# Reshaping a nanobody against Antigen 84

The target, Antigen 84 from Pseudoclavibacter (possibly a single domain): MRHRRFNVRSEDVRTKRFNALKFDGCYDVREVDQFLDQAAAALEGHENGEPDQAQIVTAHEVEAVKFTSRVYERGYSAQEVDVFLEELATALGSYESETGAEGVADA

The starting nanobody: QVQLVESGGGLVQAGGTLKLSCAASGSEDDINVMAWYRQAPGKQRELVASIFIGGIEIYADSVKGRFTISKDNAENTLYLRMNSLKPEDTAVYYCKAFISIWGKFKFYWGQGTQVTVSS

A model of the two together, with the target as the first chain:
Amino acid sequence: MRHRRFNVRSEDVRTKRFNALKFDGCYDVREVDQFLDQAAAALEGHENGEPDQAQIVTAHEVEAVKFTSRVYERGYSAQEVDVFLEELATALGSYESETGAEGVADA
Amino acid sequence: QVQLVESGGGLVQAGGTLKLSCAASGSEDDINVMAWYRQAPGKQRELVASIFIGGIEIYADSVKGRFTISKDNAENTLYLRMNSLKPEDTAVYYCKAFISIWGKFKFYWGQGTQVTVSS
């Protein structure tokens, strides 16, 4: 594999920047920011071995999340957010596979 | 300490509707995530729906389009409106919440409410 691990870390989530657009193809900024704050906390829980915190957001929830689309209002590029969500779900899924017995919240 | 109390379960015919409630009480003011889970006899507990701070709603595929999660922040109460109920929805339904205490998170489960869907 040419790249380092594809696993997103909690700090990567906290520092992620998305382009702000005003036209179709945008997500509500507040919804994205608030969801990603919770996802960062979940990743941090995995990184620090804190099983309650790690369960705040699961890989399944990241895969299933839908944000409100904005038309004619400023919002984050949906394309950029969707790409990042895929990376995030991969990172969470890797942890969840490793620890199977602990902090499992998926069905 | 946070206590979660579910209500609104019962017996209903297939195709029917129920509305579950989960009242959160205690000294906690910062509830970050609330969710409904269910456990059918002989099965593991599974996610039904989650609602996050900011209002994002997430649904299991098996209930998408039939169930609606909502939250009343003023009353600190979580709801699950279940439409078009099927016998396979029969389960004990539990609510779950996370709280933040000095930068640490802890979650709580309710006692459960039985939903039985007859054909």

The site spans target helices carrying Phe35, Gln38, Gln55, Ile56 and Glu61, and loops carrying Val57, Val65 and Phe67. Numbering is sequential along each chain, without an antibody scheme. Residues are the binder's unless assigned to the target.

Every structure and change in binding here is computed from modelled interfaces, not measured. Each round modifies the best design so far and is compared with it; substitutions carry forward only where stated.

## Round 1: glutamate in place of Ser50, serine in place of Phe105

Ser50 in CDR2 hydrogen-bonds to target Glu61, while Phe105 in CDR3 rests against target Ala41, Gln53 and Ile56. What follows?

Prediction: The modelled interaction gets much weaker, with no reliable pose. Charge repulsion and the missing ring could both contribute.

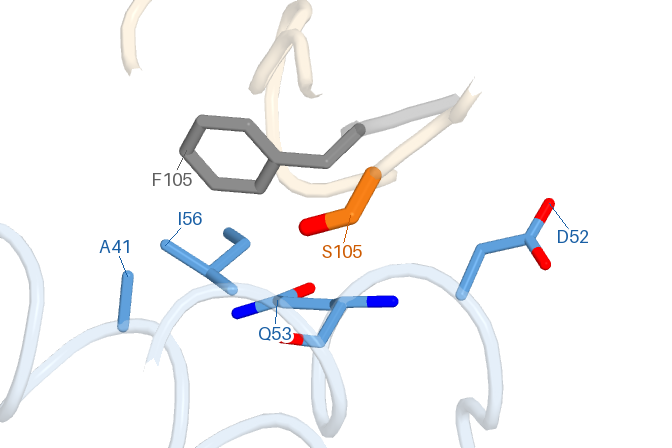
Serine in place of Phe105, overlaid on the earlier pose near target Ala41, Gln53 and Ile56, with old side chain gray, new orange and target blue. Only one of the repeated predictions is pictured each time, with dashes for its possible hydrogen bonds; only those that persist from model to model count as bonds in the text.

## Round 2: tyrosine in place of Val33, threonine in place of Phe52

Val33 in CDR1 has no steady partner; Phe52 in CDR2 lies against target Phe35, Gln38, Val57 and Glu61. How does this pair fare?

Prediction: It underperforms badly in silico, and its placement becomes uncertain. Threonine probably cannot fill the ring's space, though tyrosine may share responsibility.

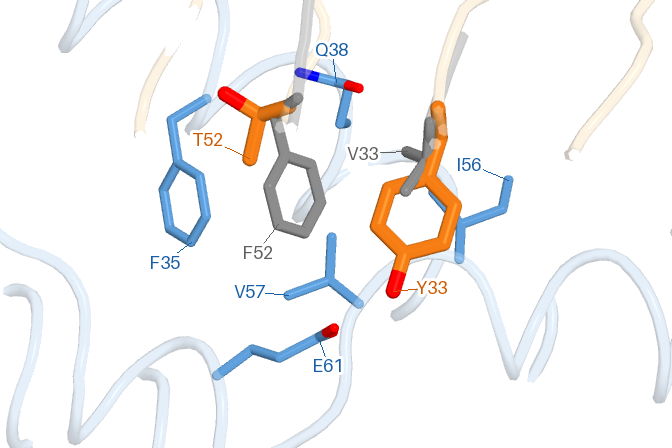
Thr52 and Tyr33 overlaid on the earlier pose, near target Phe35, Gln38 and Glu61.

## Round 3: tyrosine in place of both Lys96 and Gly103

These CDR3 residues only graze target Gln55 and Gln53, respectively. What do rings do here?

Prediction: Predicted affinity falls, and no convincing pose emerges. Such light contacts leave the cause unclear.

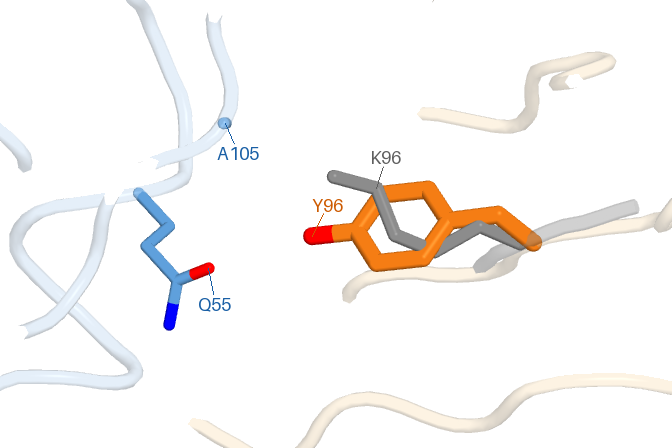
Tyr96 overlaid on the earlier pose, near target Gln55.

## Round 4: tyrosine in place of both Phe98 and Phe107

In CDR3, Phe98 touches target Ile56, and Phe107 meets target Asp52 and Gln55. Do added hydroxyls matter?

Prediction: The modelled interaction is essentially unchanged. Those contacts persist and Tyr107 hydrogen-bonds to target Gln55, perhaps merely replacing a bond to water.

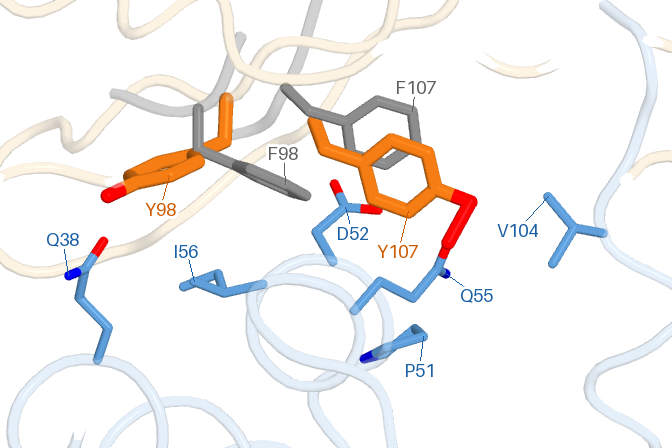
Tyr98 and Tyr107 beside target Asp52, Gln55 and Ile56.

## Round 5: leucine in place of Gly54, tyrosine in place of Phe105

Gly54 in CDR2 brushes target Gln34; Phe105 contacts target Ala41, Gln53 and Ile56. What happens when both grow?

Prediction: This is a far poorer predicted binder, lacking a dependable pose. The pairing leaves open which substitution is responsible.

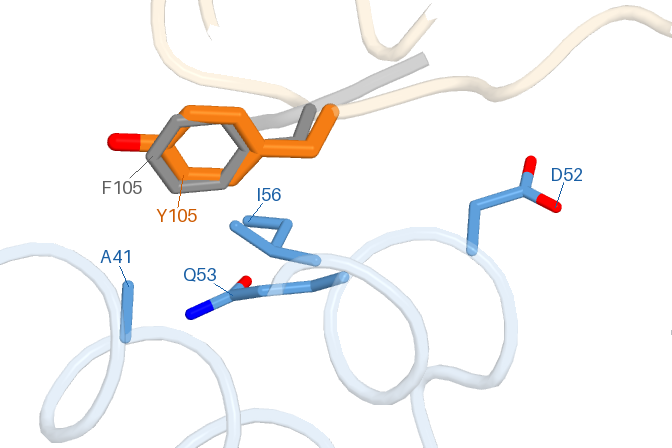
Tyr105 near target Ala41, Gln53 and Ile56.

## Round 6: asparagine in place of Gly54

What if only this glycine, at the fringe of target Gln34, changes?

Prediction: Predicted affinity falls steeply, and the pose is again uncertain. The loop may need glycine's backbone freedom, so leucine here could explain the previous round.

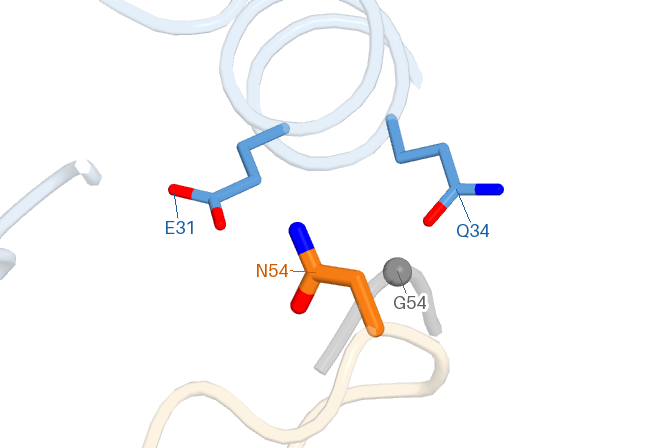
Asn54 near target Glu31 and Gln34.

## Round 7: tyrosine in place of Phe52, leucine in place of Phe98

Phe52 nestles among target Phe35, Gln38, Val57 and Glu61, and Phe98 meets target Ile56. How do these replacements compare?

Prediction: The modelled interaction gets far weaker, without a trustworthy pose. A hydroxyl may fit poorly at position 52, but leucine's share is unknown.

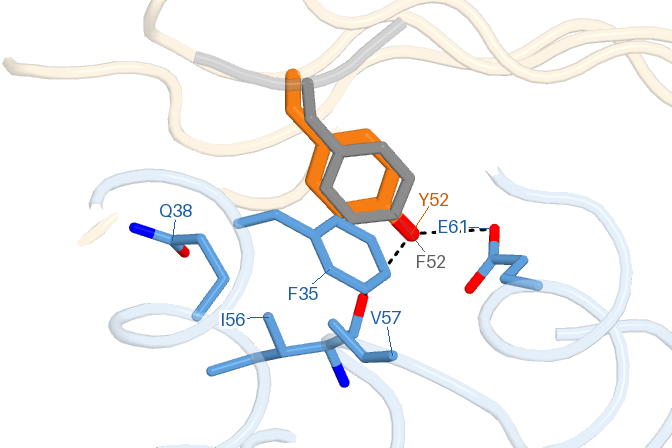
Tyr52 among target Phe35, Gln38, Val57 and Glu61.

## Round 8: aspartate in place of Ile53

Ile53 in CDR2 skims target Gln34 and Gln38. What does a charge do here?

Prediction: Predicted affinity holds about level. Aspartate makes equally faint contact, suggesting that this side chain mostly faces solvent.

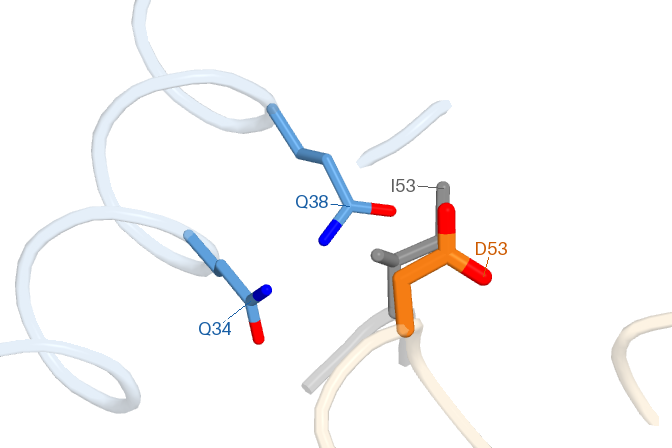
Asp53 near target Gln34 and Gln38.

## Round 9: leucine in place of Ile56, isoleucine in place of Phe98

The binder's Ile56, in CDR2, covers target Glu31, Phe35, Val65 and Phe67; Phe98 touches the target's Ile56. What comes of reshaping both?

Prediction: The variant outperforms in silico and becomes the best design so far. Leu56 keeps the hydrophobic partners but leaves target Glu31, while Ile98 adds target Gln55. The Asn32 backbone bonds to target Gln38, Val33 reaches target Ile56, and Ile58 reaches target Phe35, although Phe105 loses target Ala41. The interface seems to resettle, with neither substitution separately creditable.

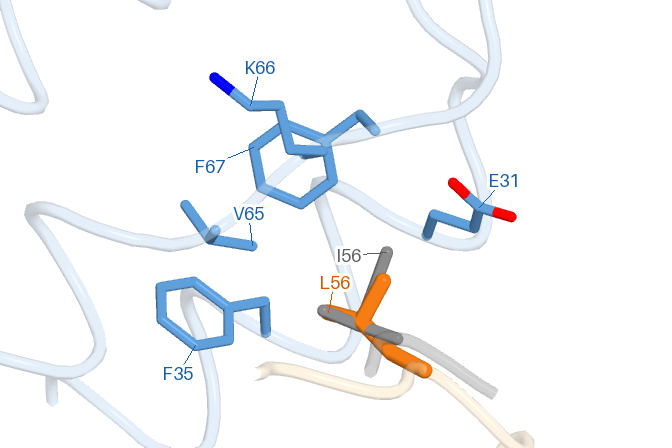
Leu56 beside target Phe35, Val65 and Phe67.

## Round 10: histidine in place of Asn32, arginine in place of Ser50

Asn32 in CDR1 bonds through its backbone to target Gln38, and Ser50 bonds to target Glu61. How do larger polar residues fare?

Prediction: Much weaker modelled binding results, with no settled pose. Both glutamate and arginine at position 50 accompany losses, hinting at limited room, though neither is tested alone.

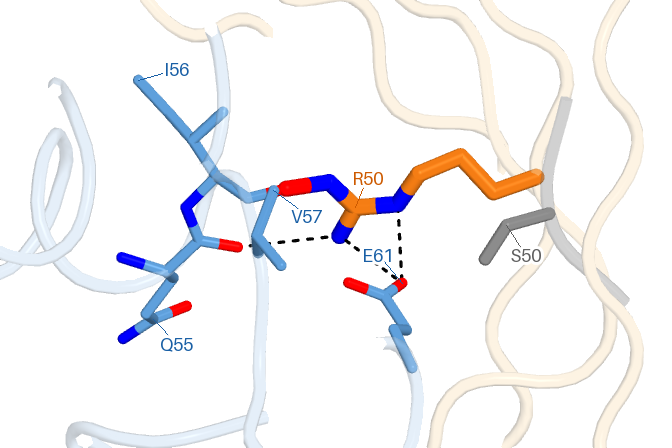
Arg50 near target Ile56, Val57 and Glu61.

## Round 11: lysine in place of Val33

Val33 now leans on target Ile56. What does a long, positive side chain do?

Prediction: Predicted affinity rises, and lysine is carried forward. It lies along target Glu61, forms a salt bridge with it, and hydrogen-bonds to the backbone of target Gln55 and Ile56. Lys96 switches from the backbone of target Gln55 to its side chain, and Phe107 loses a backbone bond to target Asp52. Pairing lysine's charge with these oxygens probably drives the gain.

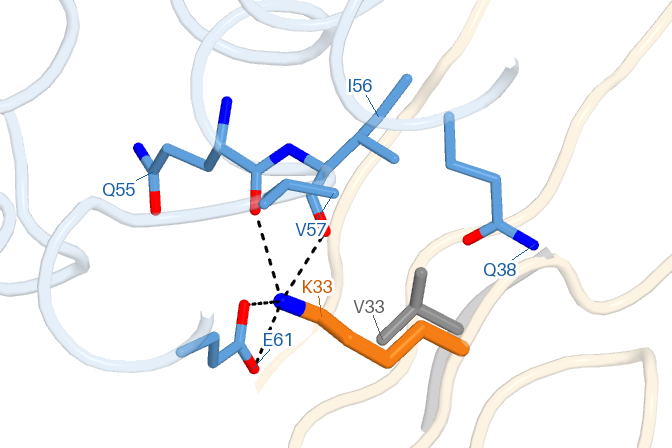
Lys33 beside target Gln55, Ile56 and Glu61.

## Round 12: valine in place of Leu56

Leu56 sits against target Phe35, Val65 and Phe67. Does one carbon matter?

Prediction: The modelled interaction gets much weaker. Of those partners, valine retains only Phe67, apparently lacking the reach of leucine or isoleucine. Lys33 also loses its bond to target Gln55 and its packing against target Glu61.

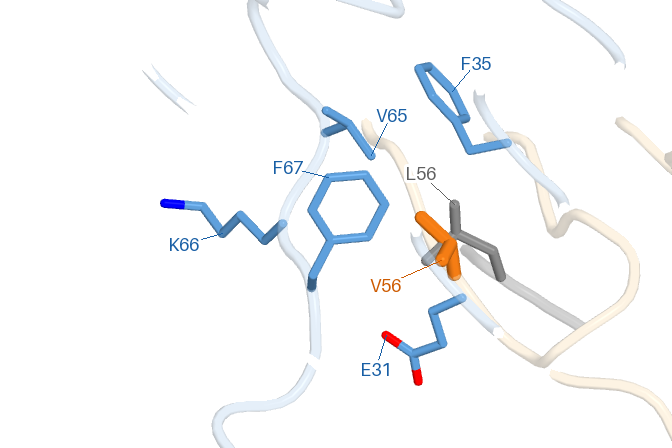
Val56 near target Phe35, Val65 and Phe67.

## Round 13: methionine in place of Lys33, histidine in place of Phe105

Lys33 engages target Glu61 and the nearby backbone; Phe105 covers target Gln53 and Ile56. What do similarly sized replacements bring?

Prediction: The design underperforms heavily in silico and cannot be placed reliably. Methionine cannot supply lysine's polar bonds, and the more polar histidine may add to the loss.

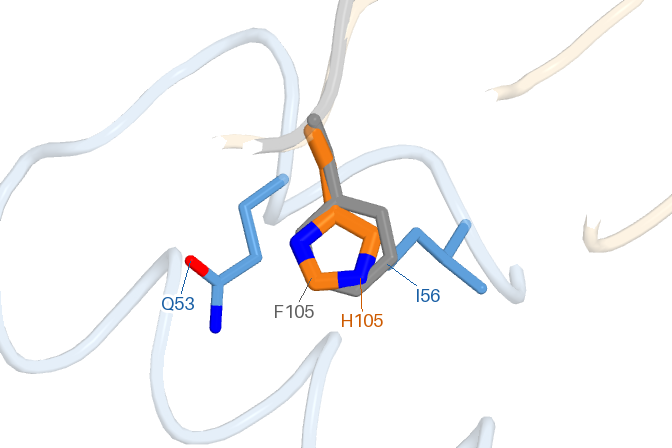
His105 near target Gln53 and Ile56.

## Round 14: lysine in place of Ile58, leucine in place of Phe107

Ile58 in CDR2 spans target Phe35, Glu61, Ala64 and Val65; Phe107 meets target Asp52 and Gln55. Which way does this go?

Prediction: Predicted affinity falls sharply. Lys58 bonds to the backbone of target Ala64 but leaves target Phe35 and Glu61. Leu107 keeps its position's partners and adds a backbone bond to target Asp52, so lost packing at 58 seems the likelier cause.

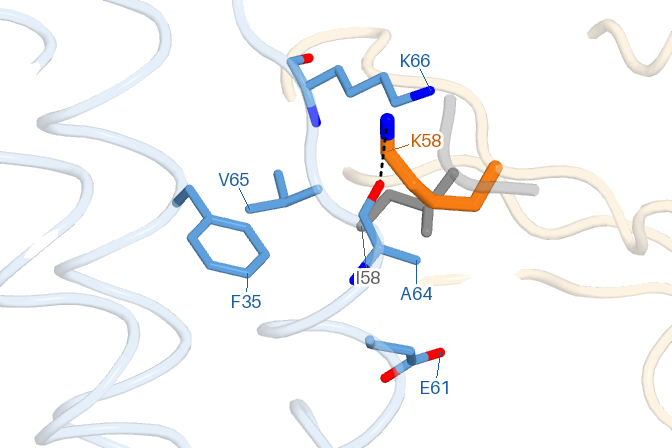
Lys58 near target Phe35, Ala64 and Val65.

## Round 15: lysine in place of Phe52, leucine in place of Ile58

Both original residues press against target Phe35 and Glu61. What happens when they change together?

Prediction: A much poorer predicted binder results, its pose unresolved. Burying a charge in the ring's place may be costly; leucine's effect cannot be separated.

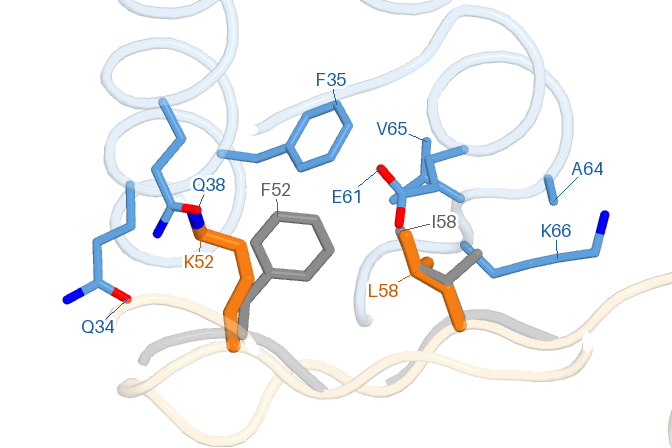
Lys52 and Leu58 overlaid on the earlier pose, near target Phe35, Glu61 and Val65.

## Round 16: aspartate in place of Gly54, valine in place of Ile58

Gly54 hardly meets target Gln34, while Ile58 spans target Phe35, Glu61, Ala64 and Val65. What is the net effect?

Prediction: The modelled interaction gets weaker. Asp54 now rests on target Gln34, but Val58 misses target Phe35. Shorter reach or the loss of glycine could each explain it.

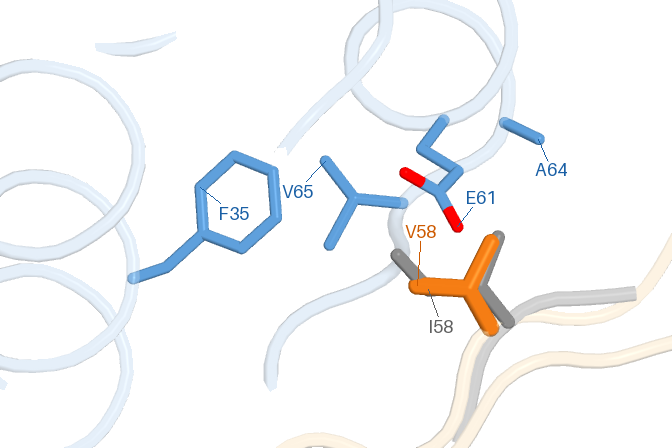
Val58 near target Phe35, Glu61, Ala64 and Val65.

## Round 17: tyrosine in place of Phe52

Phe52 still contacts target Phe35, Gln38, Val57 and Glu61. What does the hydroxyl do by itself?

Prediction: It underperforms in silico. Tyr52 loses contact with target Glu61, suggesting that the hydroxyl shifts a closely fitted ring.

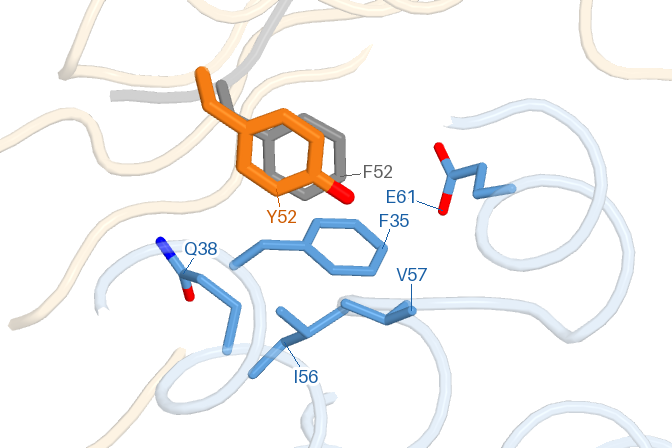
Tyr52 near target Phe35, Gln38, Val57 and Glu61.

## Round 18: tyrosine in place of Phe105, valine in place of Phe107

Phe105 lies on target Gln53 and Ile56, and Phe107 on target Asp52 and Gln55. How does this combination fare?

Prediction: Predicted affinity rises greatly, and both substitutions are kept. The packing partners remain, and Val107 adds a backbone hydrogen bond to target Asp52. A smaller residue may let CDR3 settle closer, but Leu107 makes that bond too, so contacts do not fully explain the gain or assign the credit.

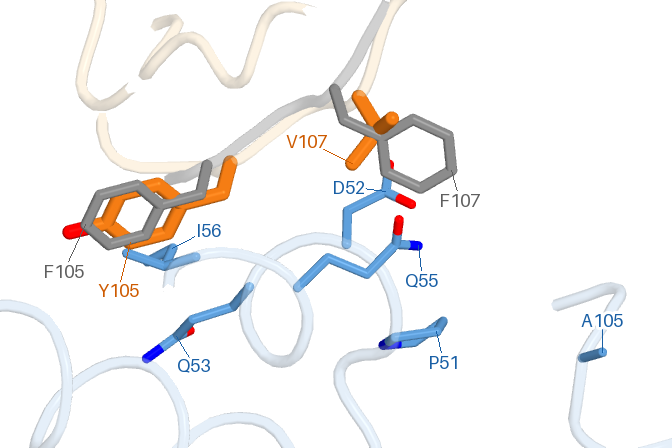
Tyr105 and Val107 beside target Asp52, Gln53, Gln55 and Ile56.

## What this target wants

The best design overall is: QVQLVESGGGLVQAGGTLKLSCAASGSEDDINKMAWYRQAPGKQRELVASIFIGGLEIYADSVKGRFTISKDNAENTLYLRMNSLKPEDTAVYYCKAIISIWGKYKVYWGQGTQVTVSS

With Lys33, Leu56, Ile98, Tyr105 and Val107, it is a far better predicted binder than the start, and its interface is confidently modelled.

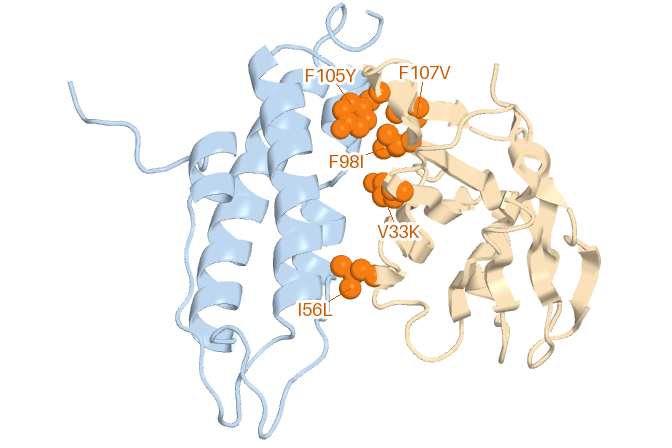
The final complex, target pale blue and binder pale orange, with side chains that differ from the start as orange spheres.

The predictions favor hydrophobic CDR2 side chains around target Phe35 and Val65: phenylalanine at 52, leucine at 56 and isoleucine at 58. Target Glu61 suits lysine at 33 and a small hydrogen-bonding serine at 50. Along target Asp52 to Ile56, they favor tyrosine at 105 and branched aliphatic residues at 98 and 107, though these gains come from paired substitutions.

The predictions argue against replacing Gly54, shortening Leu56 or adding a hydroxyl to Phe52. Less certainly, they discourage charges at 50, 52 and 58, and serine or histidine at 105.